# Nanobody recognition of the ferredoxin component of carbazole 1,9a-dioxygenase

The target is the ferredoxin component of bacterial carbazole 1,9a-dioxygenase.

Target sequence: MTVAEHTIHFLCRTSDVPHGCAKRVELAGRAPVAVFNLDGRFHVTDDTCTHGEASLCDGEIDGEVVECPFHQGAFDIRTGKAVGAPCIVDLKTYAVVVEDDAVGIRIAD

Starting nanobody, numbered sequentially along the chain: EVQLVESGGGVVQPGRSLRLSCAASGFLLSKYIMHWVRQAPGKGLEWIGNIEKRGRTHYNPSLKSLVTISRDDSTNTLYLQMNSLRAEDTAIYYCARYNPYGPGFGNPYDSWGKGTLVTVSS

All structures and binding effects described here are computed, not measured.

## 1. Arg56→Tyr/Tyr98→Lys

Predicted binding moves sharply downward from the starting design. In that design, CDR2 Arg56 forms a salt bridge with target Asp62, while CDR3 Tyr98 lies against target Pro18, Cys21 and Ala22 and hydrogen-bonds to the Ala22 backbone. The mutant cannot be placed reliably on the target, and either substitution could be responsible.

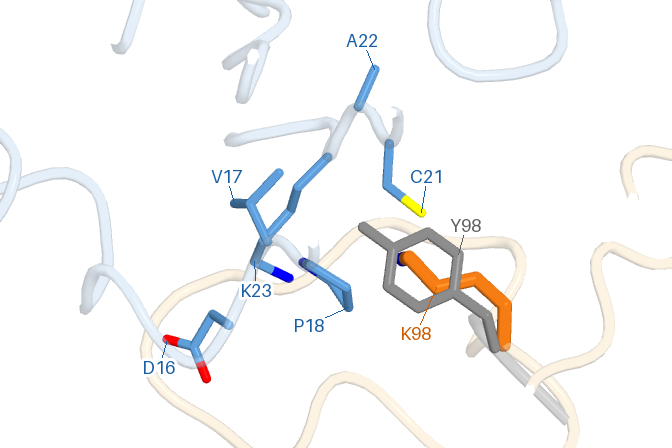
Tyr98→Lys laid onto the earlier pose near target Pro18, Cys21 and Ala22, with the old side chain gray, the new orange and target residues blue. Each close-up shows one of several predicted models, with close polar atoms joined by dashes; the text follows the consensus of the predictions, so the two can differ.

## 2. Arg54→His/Arg56→His/Tyr101→Gln

Computed affinity stands below that of the running best, still the starting design. The CDR2 arginines pair with target Glu67 and Asp62, and CDR3 Tyr101 covers target Arg24, Cys57 and Asp58. Mostly neutral histidines and a smaller glutamine plausibly sacrifice charge pairing and packing, although no dependable complex emerges to confirm this.

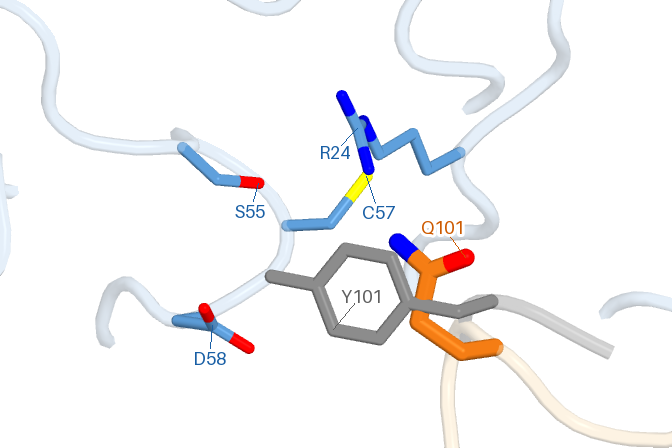
Tyr101→Gln beside target Arg24, Ser55, Cys57 and Asp58.

## 3. His35→Glu/Asn50→Thr

The binder's modelled hold on the target is far weaker. Originally, CDR1 His35 rests on target Pro18, and CDR2 Asn50 hydrogen-bonds to the backbone of target His19. The new binding geometry is uncertain, but a carboxylate may be costly to bury beside proline, and threonine may not reach the backbone.

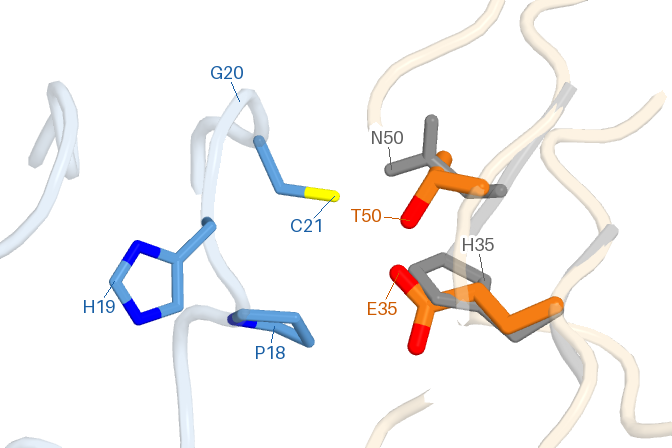
His35→Glu/Asn50→Thr laid onto the earlier pose near target Pro18 and His19.

## 4. His35→Leu/Asn107→Arg

In a word, the prediction is neutral. Leucine takes over the packing against target Pro18, suggesting that a nonpolar surface suffices there. In CDR3, position 107 gives up its backbone hydrogen bond to target Asp16, and Pro108 leaves target Pro18, with little net effect. Neither mutation is kept.

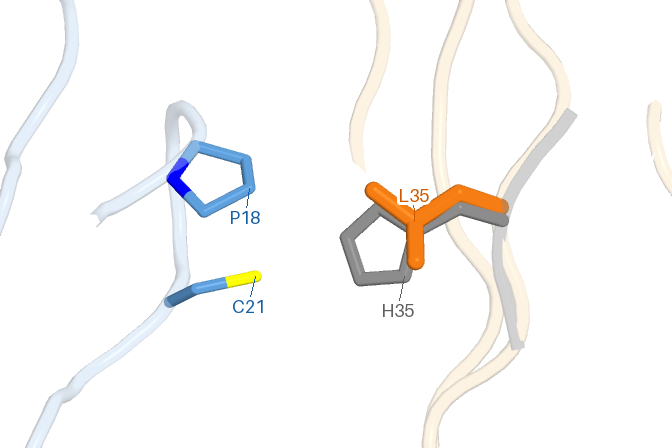
His35→Leu beside target Pro18 and Cys21.

## 5. Arg54→Met/Arg56→His/Pro100→Glu

This mutant is expected to bind far less avidly than the running best. CDR3 Pro100 touches target Cys57 and shares a main-chain hydrogen bond with target Arg24. Glutamate may loosen that loop and bring negative charge near target Asp58, just as the binder loses its arginine partners for target Glu67 and Asp62. Without a reliable bound structure, this remains inference.

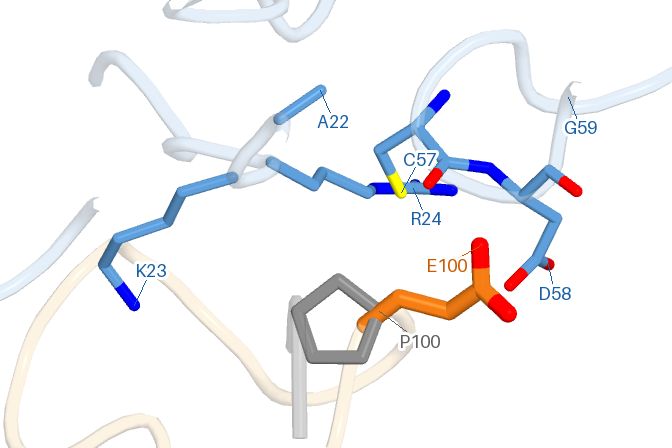
Pro100→Glu laid onto the earlier pose near target Arg24, Cys57 and Asp58.

## 6. Tyr101→Arg/Phe105→Leu

The model suggests that these mutations enhance recognition. Binder Arg101 preserves the hydrogen bond to target Ser55 and forms a salt bridge with Asp58, which may outweigh losing contact with Cys57 and approaching the target's positive Arg24. Binder Leu105 retains the backbone bond to target Asp16.

Elsewhere in the binder, Ile33 meets target Cys21, Lys53 gains a bond to the target backbone at Asp58, and His58 loses its own at Ile61. The mutant becomes the running best.

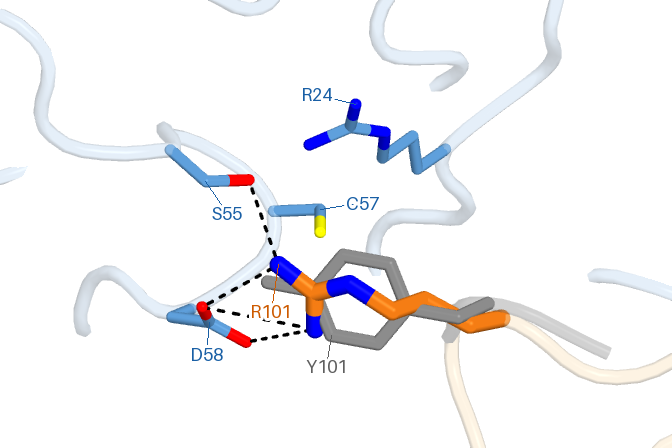
Tyr101→Arg beside target Arg24, Ser55, Cys57 and Asp58.

## 7. Arg101→Tyr/Leu105→Phe/Asn107→Asp

The predicted direction of binding is downward. Restoring the aromatic residues removes the salt bridge from position 101 to target Asp58, and binder Ile33 leaves target Cys21. The new Asp107 only grazes target Asp16, possibly because the carboxylates repel. Arg101 and Leu105 stay in the running best.

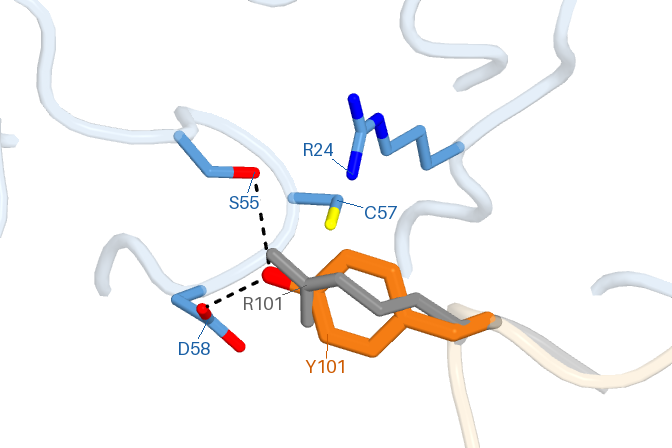
Arg101→Tyr beside target Arg24, Ser55, Cys57 and Asp58.

## 8. Tyr98→Trp/Pro108→Phe

Predicted affinity falls far below that of the running best. Both original CDR3 residues lean on target Pro18, with Pro108 also meeting target Asp16. Larger rings may crowd this shared patch, but the mutant yields no trustworthy binding mode in which to check the fit.

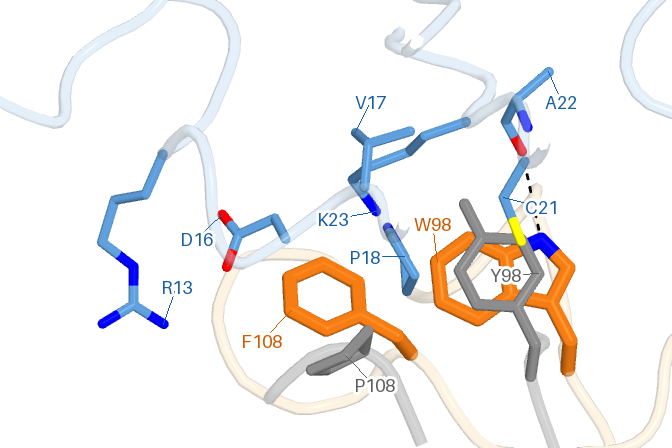
Tyr98→Trp/Pro108→Phe near target Asp16, Pro18, Cys21 and Ala22.

## 9. His35→Phe/Arg54→His/Arg101→Tyr

The binder's computed hold is weaker. Its Phe35 reaches target Cys21 as well as Pro18. However, His54 exchanges salt bridges with target Glu60 and Glu67 for a hydrogen bond to Glu60, and Tyr101 cannot form an ion pair with target Asp58. The added packing apparently fails to compensate.

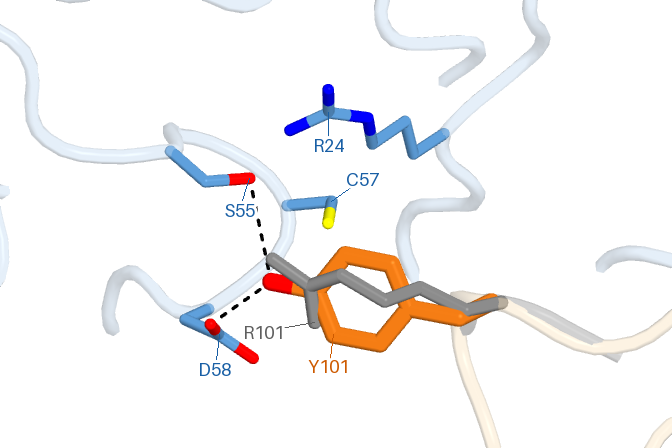
Arg101→Tyr among target Arg24, Ser55, Cys57 and Asp58.

## 10. Asn50→Leu/Gly104→Tyr

In short, the predicted result is much worse. Leu50 lacks the amide that bonded to the backbone of target His19. Tyr104 finds new packing on target Lys23 and Val25, but binder Leu105 and Asn107 lose their backbone bonds to target Asp16. Replacing glycine with a bulky ring may reshape CDR3, although the two mutations' effects cannot be separated.

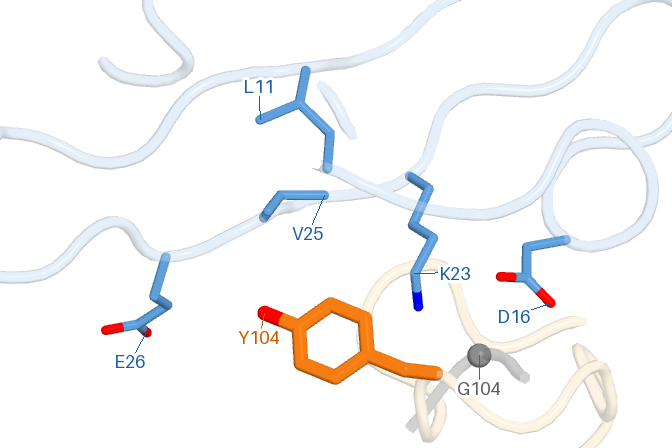
Gly104→Tyr near target Asp16, Lys23 and Val25.

## 11. Lys53→Tyr/Gly106→Gln

This mutant is predicted to bind less avidly than the running best. In CDR2, Tyr53 lies against target Asp58 instead of hydrogen-bonding to its backbone. In CDR3, positions 105 and 106 lose their backbone bonds to target Asp16, perhaps because the turn favors glycine. Binder Asn50 also loses its bond to target His19.

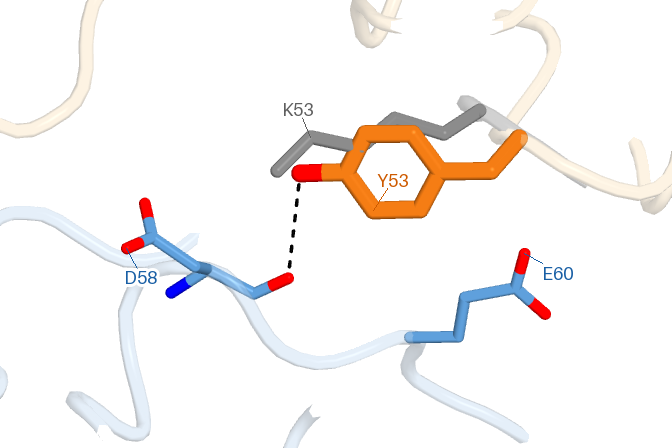
Lys53→Tyr beside target Asp58 and Glu60.

## 12. Arg54→Tyr/Leu105→Thr

The model suggests that recognition is essentially unaffected. Tyr54 forfeits arginine's salt bridges but still lies against target Glu60 and bonds to it through the binder's main chain. Thr105 keeps the backbone bond to target Asp16. Charge at position 54 thus appears dispensable here, though new bonds from binder His58 and Gly106 to target Ile61 and Ser15 may compensate. The running best is unchanged.

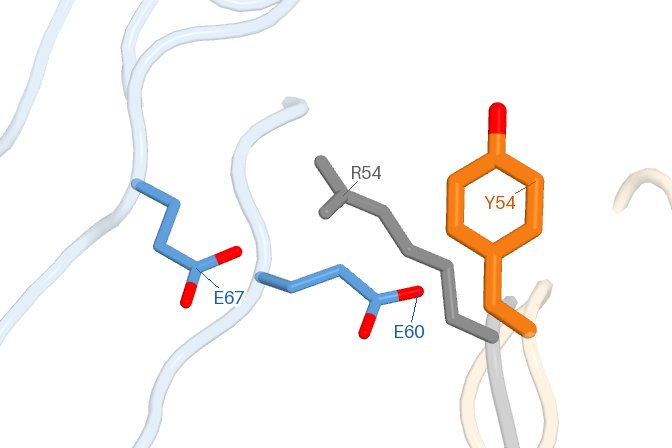
Arg54→Tyr beside target Glu60 and Glu67.

## 13. Arg101→Tyr/Gly104→Ser/Leu105→Phe

Computed binding shifts downward. Binder Ser104 hydrogen-bonds to the backbone of target Leu11, and Phe105 spreads over target Leu11, Cys12 and Arg13. Against these gains, position 101 loses its salt bridge to target Asp58. Each return to Tyr101 has accompanied a decline, which points toward arginine without isolating its effect.

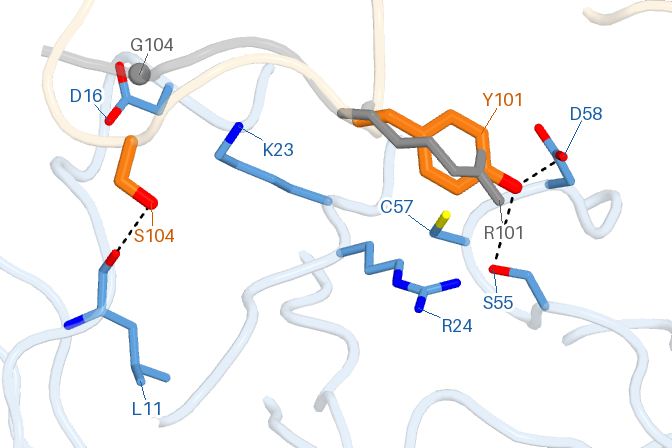
Arg101→Tyr/Gly104→Ser near target Leu11, Arg24, Ser55 and Asp58.

## 14. Asn50→Ala/Tyr98→Gln/Gly106→Trp

Modelled affinity stands far below that of the running best. The binder loses the amide that engages target His19, the ring that covers target Pro18, Cys21 and Ala22, and a glycine that bonds to target Asp16. Any of these changes could explain why no convincing complex is found.

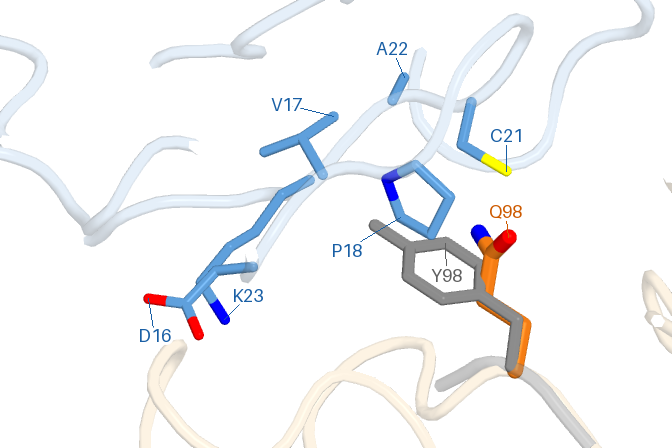
Tyr98→Gln laid onto the earlier pose near target Pro18, Cys21 and Ala22.

## 15. Arg56→Ile/His58→Ser

The binder's hold is predicted to weaken. In CDR2, Arg56 pairs with target Asp62 and His58 rests on target Gly20, whereas neither replacement maintains contact. Shorter, uncharged side chains seem unable to engage this part of the target.

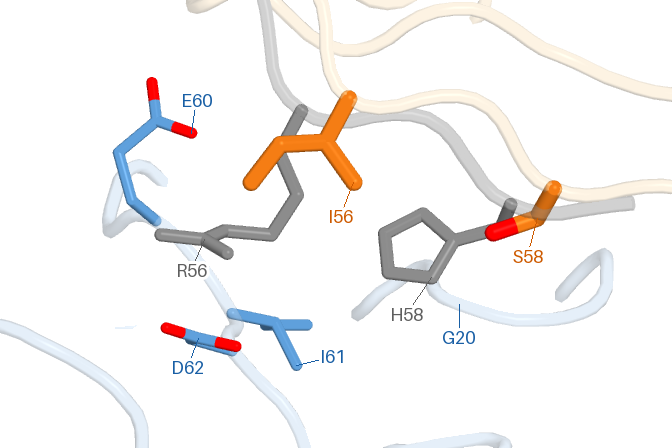
Arg56→Ile/His58→Ser beside target Gly20, Glu60, Ile61 and Asp62.

## 16. Glu52→Ser/Lys53→Arg/Pro108→Ala

In a word, predicted binding is better. Binder Glu52 holds a negative charge close to target Glu60; serine replaces that likely repulsion with a hydrogen bond, while giving up a bond to the target's Ile61 backbone. Arg53 forms a salt bridge with target Asp58, and Ala108 preserves packing on target Asp16 and Pro18. Binder Arg54 loses its salt bridge to Glu60.

Improved charge matching is a plausible explanation, though no single mutation can be credited. All three enter the running best.

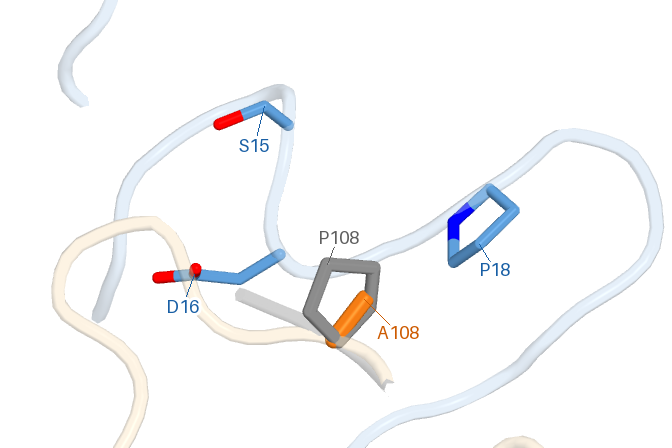
Pro108→Ala beside target Ser15, Asp16 and Pro18.

## 17. Pro100→Leu/Leu105→His

The model suggests that these mutations severely hinder recognition, leaving no well-defined complex. Binder position 105 has kept its backbone bond to target Asp16 with phenylalanine, leucine and threonine. Suspicion therefore falls more on the loss of Pro100, whose ring may align CDR3 with the backbone of target Arg24, although an effect of histidine is not excluded.

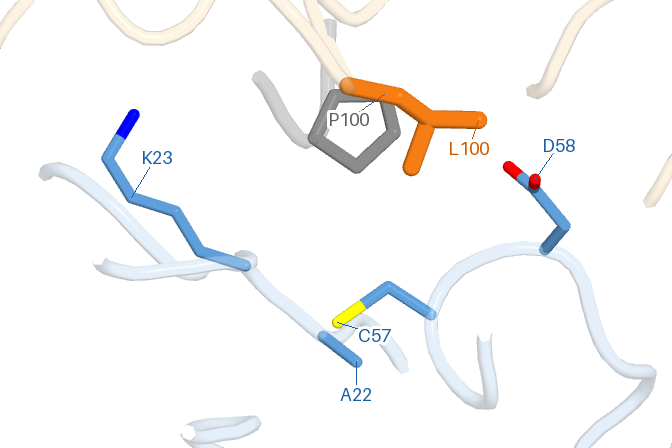
Pro100→Leu near target Ala22, Lys23, Cys57 and Asp58.

## What the target asks of a binder

Mutant 16 is the overall best, with far better predicted binding than the starting design and a moderately confident interface. It carries Glu52→Ser/Lys53→Arg/Tyr101→Arg/Phe105→Leu/Pro108→Ala.

Final sequence: EVQLVESGGGVVQPGRSLRLSCAASGFLLSKYIMHWVRQAPGKGLEWIGNISRRGRTHYNPSLKSLVTISRDDSTNTLYLQMNSLRAEDTAIYYCARYNPRGPGLGNAYDSWGKGTLVTVSS

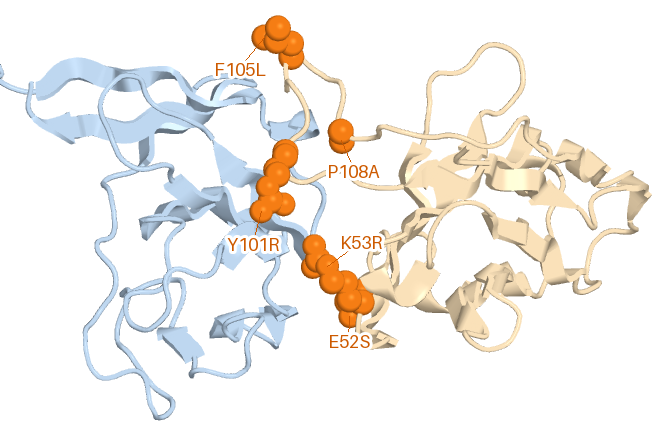
The final complex, with the target pale blue, the binder pale orange and side chains that differ from the start as orange spheres.

The predictions favor positive charge facing the target's acidic stretch: arginines at binder positions 53 and 101 for Asp58, and at 56 for Glu60 and Asp62. A small, neutral hydrogen-bonding residue appears to suit position 52, while position 54 can accept tyrosine.

Around target residues 18 to 24, they favor a close fit from binder Tyr98, Pro100 and His58, with the amide of Asn50 reaching the target backbone. Histidine or leucine serves at binder position 35, and compact alanine or proline at 108. Binder residues 105 to 107 meet target Asp16 through their backbone, so side chains can vary at 105, while the glycines at 104 and 106 seem best retained.

Because every mutant combines changes, the cautions are inferences. The predictions argue against placing acidic side chains near the target's carboxylates, replacing binder Asn50, Arg56, Tyr98 or Pro100, and adding bulk at positions 104, 106 or 108.